Scientist: The target is a DUF306 domain-containing protein from Acuticoccus.

Target sequence: MRALPILALLLIAGCQSTSRDTLEGSWASDDGVFVATFDNGAFNSRLTGTGETVVADGRYQRDATGLALSWTSIVANERRAAACQFVASNKLTCTPSVGQPFSMTRVV

Starting minibinder sequence: QENFEKLLSMSREEIRRKVREEVKKLAKREGLSEKEKEEVFNIAFDLGIAYKSGTYNFVQDQAKKAEKKFQLAIEVLRAIN

Structure prediction before any mutation:
């Protein structure tokens, strides 16, 4: 008797779809300087005043507690990182490898 | 390693006024178009607020330093300080 566990495949697909709703989209820094946009493992940041893109090769990975950002610093010619945590469903607090902690709020 | 400590004691509105004043001088010297002047103003203001709020190193590290409008914006902030 061959029983195919079709149900297991469907469960895996459903789990992948759910993860996009909590992060993907745009988040404004609380100082009003930039907007970060997260999409399918990539991110960019734009200055609020001009819309100028200020990130090269921005990537993110999610975990159970928040997200890890990485990008290439053009100035330092090095990889940089930040660790971010959700402090509310619409608010992230980030600690970069260089610089001061900052916060972002989801843009609807 | 920029030191823009004067910005820490300035209000957001004082920063806007000083950035506008210095951008006007810079635009005259550099022969900037109105569009270029507005871009330099907006970048300098955003970076100045970022310095005051503590995000300057993050935003500056992500920006392309080789771009002329970014370098002019830094010069504006230097002139204020």
């Amino acid at each position: 008797m061959r029983a195919l566990p079709i149900l297991a495949l469907l469960l895996i697909a459903g789990c992948q779809s759910t993860s996009r709703d909590t992060l993907e989209g745009s988040w404004a820094s609380d100082d009003g300087v930039f907007v970060a946009t997260f999409d399918n493992g990539a991110f960019n940041s734009r200055l609020t005043g001009t819309g100028e893109t200020v990130v090269a090769d921005g990537r993110y990975q999610r975990d159970a507690t928040g997200l890890a950002l990485s990008w290439t610093s053009i100035v330092a010619n090095e990889r940089r990182a930040a660790a971010c945590q959700f402090v509310a469903s619409n608010k992230l607090t980030c600690t970069p490898s260089v610089g001061q902690p900052f916060s972002m709020t989801r843009v609807v | 390693q920029e030191n823009f400590e004067k910005l820490l004691s300035m209000s957001r509105e004082e920063i806007r006024r000083k950035v506008r004043e210095e951008v006007k001088k810079l635009a005259k010297r550099e022969g900037l178009s109105e569009k270029e002047k507005e871009e330099v103003f907006n970048i300098a203001f955003d970076l100045g607020i970022a310095y005051k709020s503590g995000t300057y190193n993050f935003v500056q590290d992500q920006a392309k330093k080789a771009e002329k409008k970014f370098q002019l914006a830094i010069e504006v902030l230097r002139a204020i300080n």

Colleague: All structures and changes in binding here come from computation, not measurement.

Scientist: The first round puts D61Y in the binder's fourth helix and K65L in a loop. What happens?

Colleague: The starting design has no reliable placement on the target, so the old contacts are unknown. The pair is predicted to impair binding. The variant cannot be placed either, leaving the reason open, and the start remains the incumbent.

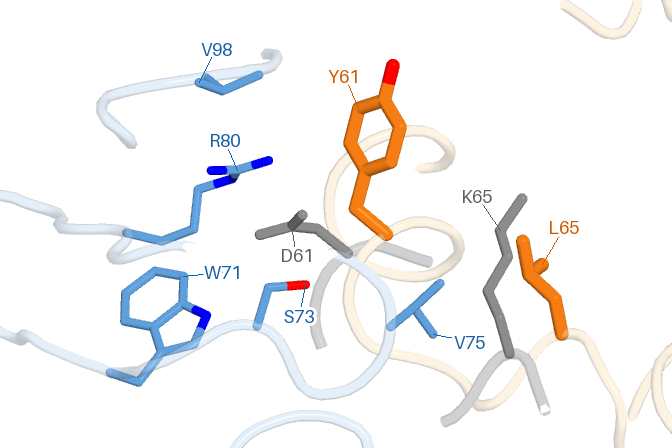
D61Y and K65L, with old side chains in gray, new ones in orange, and target W71, S73, V75 and R80 in blue. The close-ups each come from a single predicted structure, whose polar contacts are dashed; the text goes by what most predictions agree on, which may be fewer bonds.

Scientist: What about E39S, in helix 3, with D61W?

Colleague: Again there are no old contacts to go on. This variant is expected to be a weaker binder and is dropped. Its position is also uncertain, so no structural explanation is available.

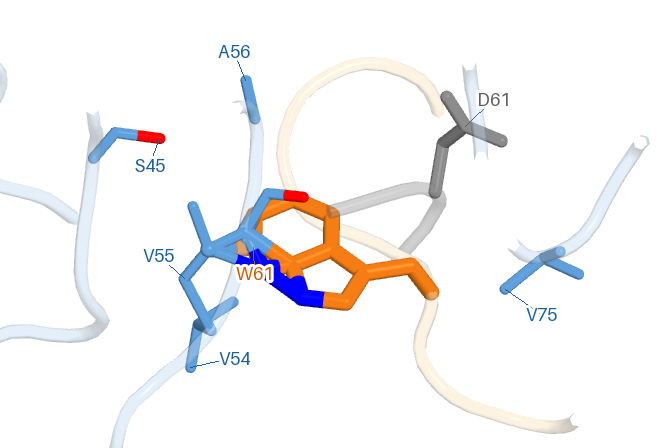
D61W near target V54, V55 and V75, with the old binder overlaid on the new pose.

Scientist: And Q62G, in helix 4, with K65L, both still without known partners?

Colleague: They are predicted to improve binding greatly, and this becomes the incumbent. G62 forms a backbone-to-backbone hydrogen bond with target V55, while L65 rests against target V75. Glycine may let the backbone approach the target's strand, and leucine suits a nonpolar neighbor, but neither substitution is tested alone.

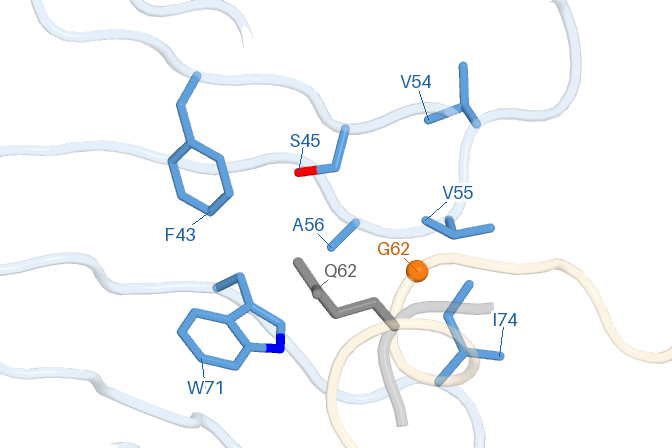
Q62G beside target V54, V55, A56 and W71.

Scientist: Binder V59, in helix 4, now sits against target F34. What does V59M do?

Colleague: It is predicted to destabilize the complex, so valine stays. Methionine finds no lasting contact, and the binder sits differently. A compact, branched side chain probably fits here better than a long, flexible one.

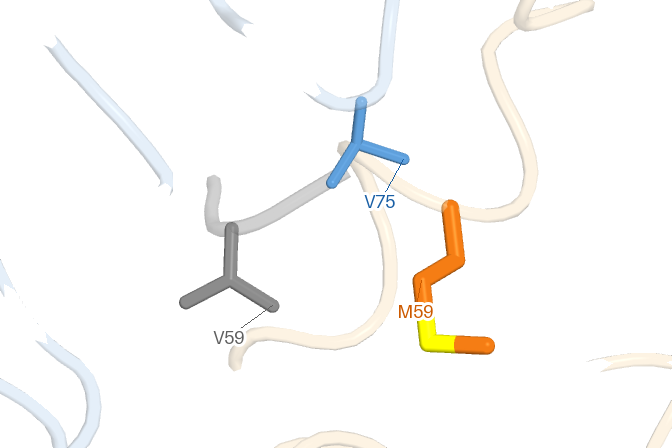
V59M and target V75, with the old binder superimposed on the new pose.

Scientist: Next come T55I in helix 4 and F70S in helix 5.

Colleague: Binder T55 hydrogen-bonds to target D31 and touches F34 and F102, while binder F70 lies against target L47 and T53. The pair is predicted to be very damaging. No dependable arrangement remains. Losing threonine's hydroxyl, the aromatic ring, or both could be responsible.

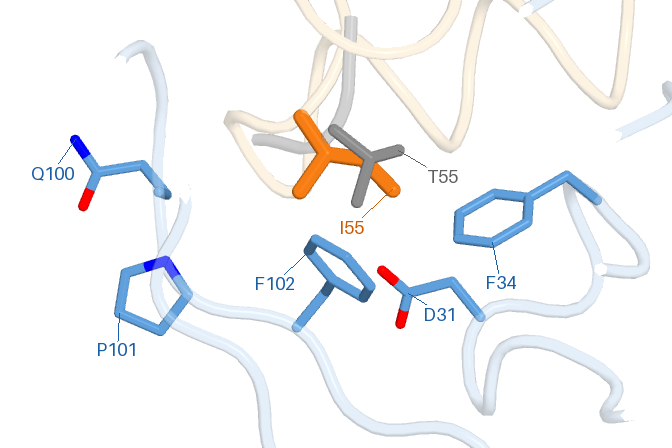
T55I among target D31, F34 and F102.

Scientist: How about the loop substitutions G54P and K64R?

Colleague: Binder G54 shares a backbone hydrogen bond with target Q100, and K64 has no consistent partner. The variant is expected to be a much weaker binder, and its placement is unresolved. Proline lacks an amide hydrogen and restricts the backbone, which might disrupt this loop, though K64R could contribute.

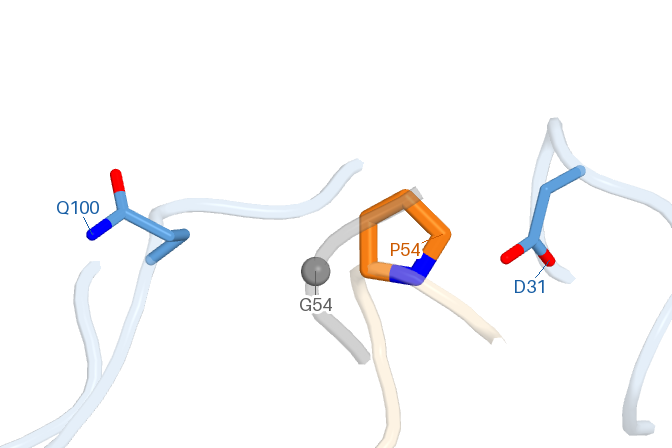
G54P near target D31 and Q100.

Scientist: Binder A63, in a loop, grazes target V54, V55 and I74. What comes of A63L?

Colleague: It is predicted to stabilize the complex greatly and joins Q62G and K65L in the incumbent. L63 itself only brushes target V75. Elsewhere, binder R12 gains a hydrogen bond to the target D31 backbone, binder I49 meets D31, and binder N57 moves from target V98 to G99. Binder V59 and L65 lose their contacts with target F34 and V75, respectively. Leucine's own contact explains little, so the benefit may come from the interface resettling.

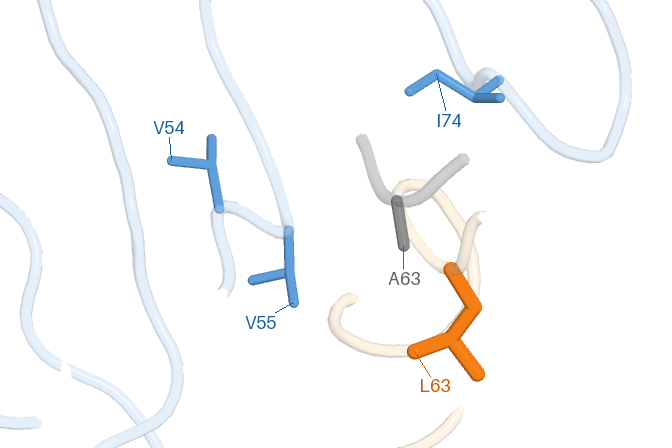
A63L alongside target V54, V55 and I74.

Scientist: In helix 3, D46 hydrogen-bonds to the backbone of target G49, and A50 touches target V33. What about D46L with A50W?

Colleague: Together they are predicted to impair binding severely. The binder no longer has a clear position. Leucine cannot make that side-chain hydrogen bond, and tryptophan may be too bulky for alanine's space, so either could be the cause.

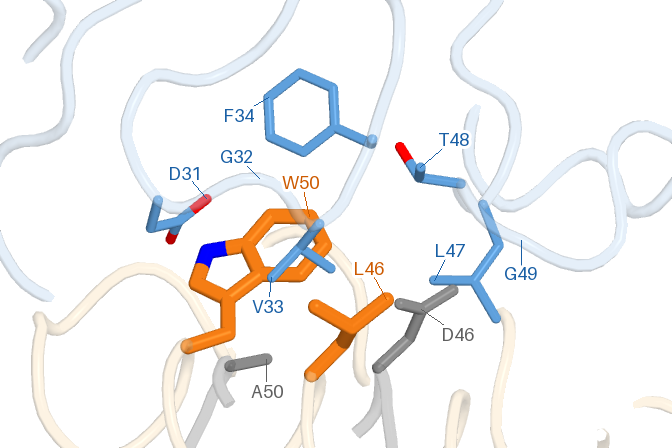
D46L and A50W near target V33, L47 and G49.

Scientist: Binder F58, in helix 4, nestles among target F34, S45, A56, W71 and F102. How does F58S fare?

Colleague: It is expected to be a far weaker binder, with no trustworthy bound structure. Small, polar serine probably leaves this largely aromatic pocket unfilled.

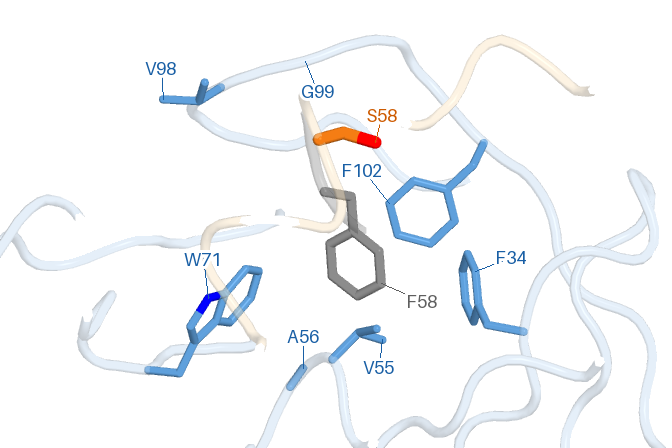
F58S amid target F34, A56, W71 and F102.

Scientist: Suppose F58L comes with S53A, in helix 3, where the serine hydrogen-bonds to target D31?

Colleague: That is predicted to destabilize the complex substantially. L58 keeps target F34, W71 and F102 but misses S45 and A56, while A53 only skims target D31 and Q100. Binder T55 loses its bond to D31 and its contact with F34. New contacts, including binder G54's backbone bond to Q100, apparently cannot compensate. Poorer pocket filling and lost hydrogen bonds may both matter.

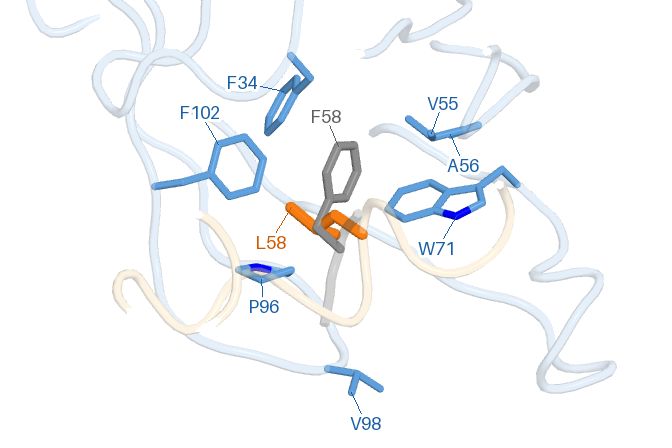
F58L with target F34, A56, W71 and F102.

Scientist: Binder I43, in helix 3, leans on target T50. What does I43N do?

Colleague: It is predicted to be damaging, so isoleucine is kept. Asparagine makes only glancing contact with target L47 and T50, suggesting that a nonpolar side chain covers this patch better.

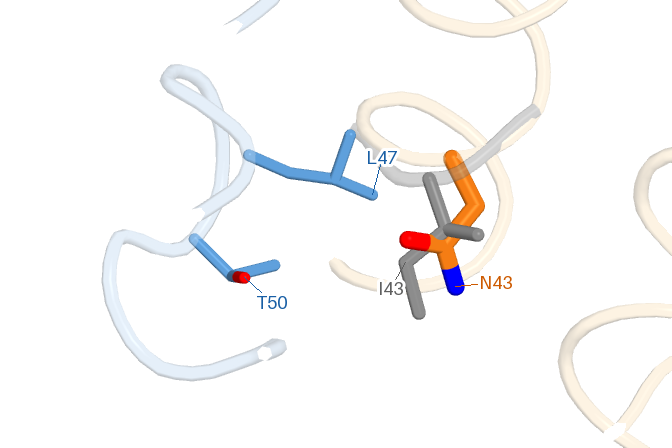
I43N next to target L47 and T50.

Scientist: In the same helix, E39 only just reaches target T50. And E39R?

Colleague: It is predicted to impair binding sharply, and the variant cannot be placed reliably. So light a contact does not explain this, although the charge reversal may play a part.

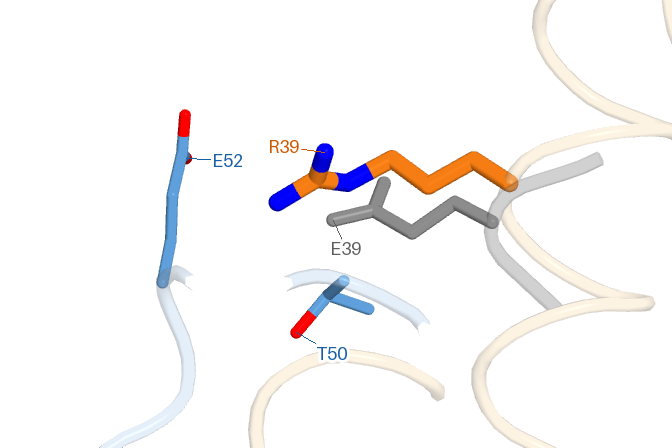
E39R near target T50 and E52, with the variant overlaid on the earlier design's pose.

Scientist: What about D61N on its own?

Colleague: In the incumbent, D61 forms a salt bridge with target R80, a hydrogen bond with S73, and backbone bonds with I74 and V75. The substitution is predicted to be highly damaging, leaving no well-defined complex. Asparagine is similar in size but neutral, which points to the charge pairing with R80 as important.

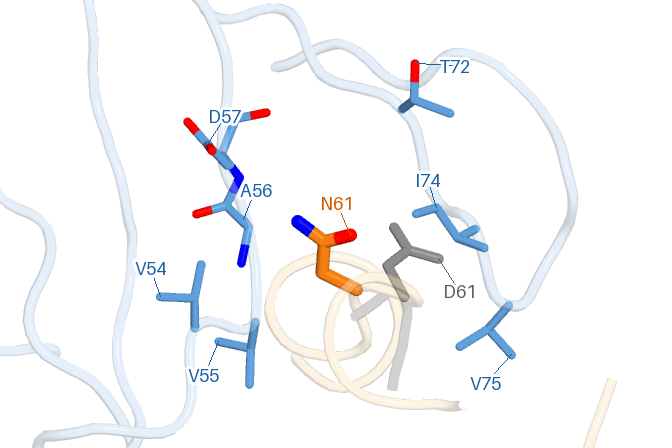
D61N near target V55, I74 and V75.

Scientist: The next round combines S53K and L63W. Binder S53 bonds to target D31, and L63 lightly touches target V75.

Colleague: The result is expected to be a much weaker binder. Its contacts cannot be assigned. Despite its favorable charge, lysine may be too long to replace serine beside D31, or tryptophan may disturb the loop.

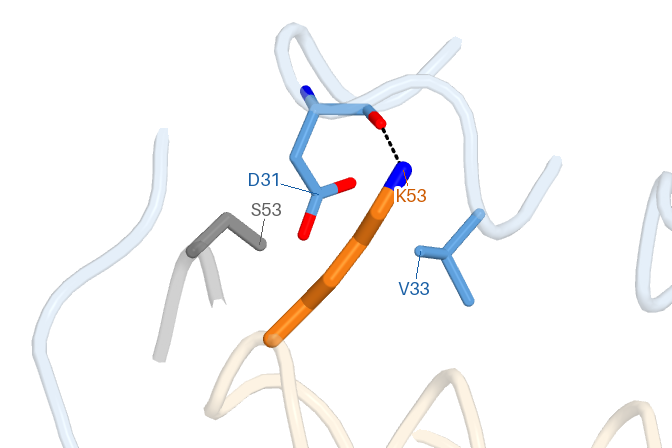
S53K beside target D31 and V33.

Scientist: And S53I with D61V, at the residues that engage target D31, and S73 and R80, respectively?

Colleague: They are predicted to destabilize the complex severely, so the incumbent stands. No convincing placement emerges. Both put nonpolar side chains where polar ones meet charged partners, a plausible cost that cannot be divided between them.

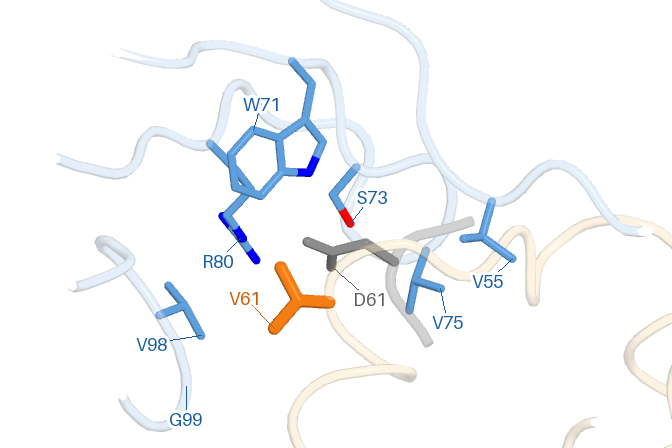
D61V among target W71, S73, V75 and R80.

Scientist: What about F58Y with A66S? F58 occupies the aromatic pocket, and A66, in a binder loop, has no persistent contact.

Colleague: The pair is predicted to be advantageous and is carried forward. Y58 keeps phenylalanine's partners, adds target V55 and hydrogen-bonds to target S45. Binder V59 also reaches V55, while S66 remains unengaged. The contacts suggest a benefit from tyrosine's hydroxyl, but an effect of A66S cannot be excluded.

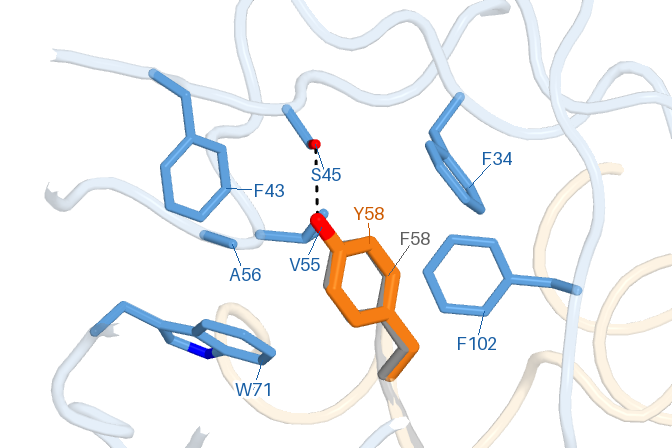
F58Y surrounded by target F34, S45, V55, W71 and F102.

Scientist: With Y58 in that pocket and bonded to target S45, what does Y58E do?

Colleague: It is predicted to impair binding greatly, so tyrosine stays. The variant has no settled position. Glutamate removes the ring and would probably bury a charge among nonpolar residues.

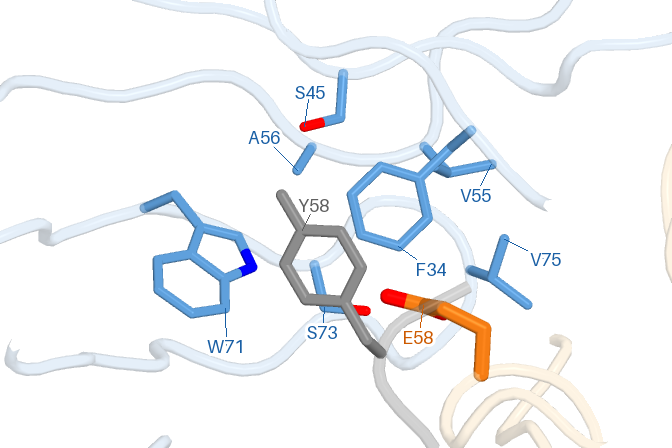
Y58E with target F34, S45, A56 and W71.

Scientist: Which design comes out best overall?

Colleague: The one carrying F58Y, Q62G, A63L, K65L and A66S. It is expected to be a far stronger binder than the start, and its interface is modelled with confidence.

Final sequence: QENFEKLLSMSREEIRRKVREEVKKLAKREGLSEKEKEEVFNIAFDLGIAYKSGTYNYVQDGLKLSEKKFQLAIEVLRAIN

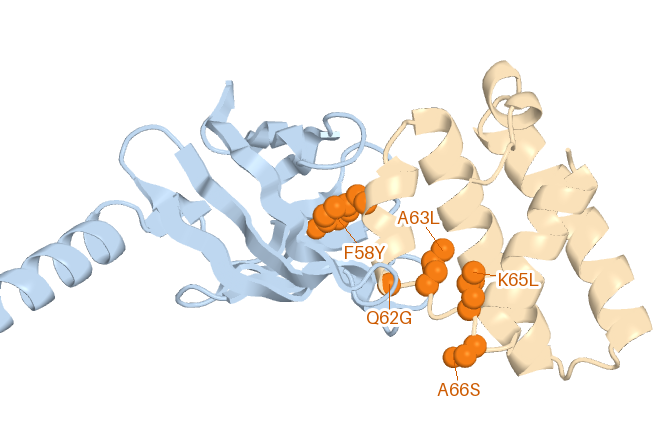
The final complex, with the target pale blue, the binder pale orange, and side chains that differ from the start as orange spheres.

Scientist: So what does this target want from a binder?

Colleague: The predictions favor an aromatic ring at binder position 58, among target F34, W71 and F102, with tyrosine also bonding to S45. They favor aspartate at 61, facing target S73 and R80, and compact nonpolar residues such as valine at 59 and isoleucine at 43. The best design also keeps small hydroxyl residues at 53 and 55 for target D31, aspartate at 46 for the G49 backbone, alanine at 50 against V33, and phenylalanine at 70 against T53, though these are changed only in pairs. Leucine at 63 is favored alongside glycine at 62 and leucine at 65, perhaps for how they seat the binder.

The predictions argue against small, aliphatic or acidic residues at 58, a neutral residue at 61, methionine at 59, asparagine at 43 and arginine at 39. Less certainly, they discourage proline at 54, tryptophan at 50 or 63, and removing the hydroxyls that face target D31.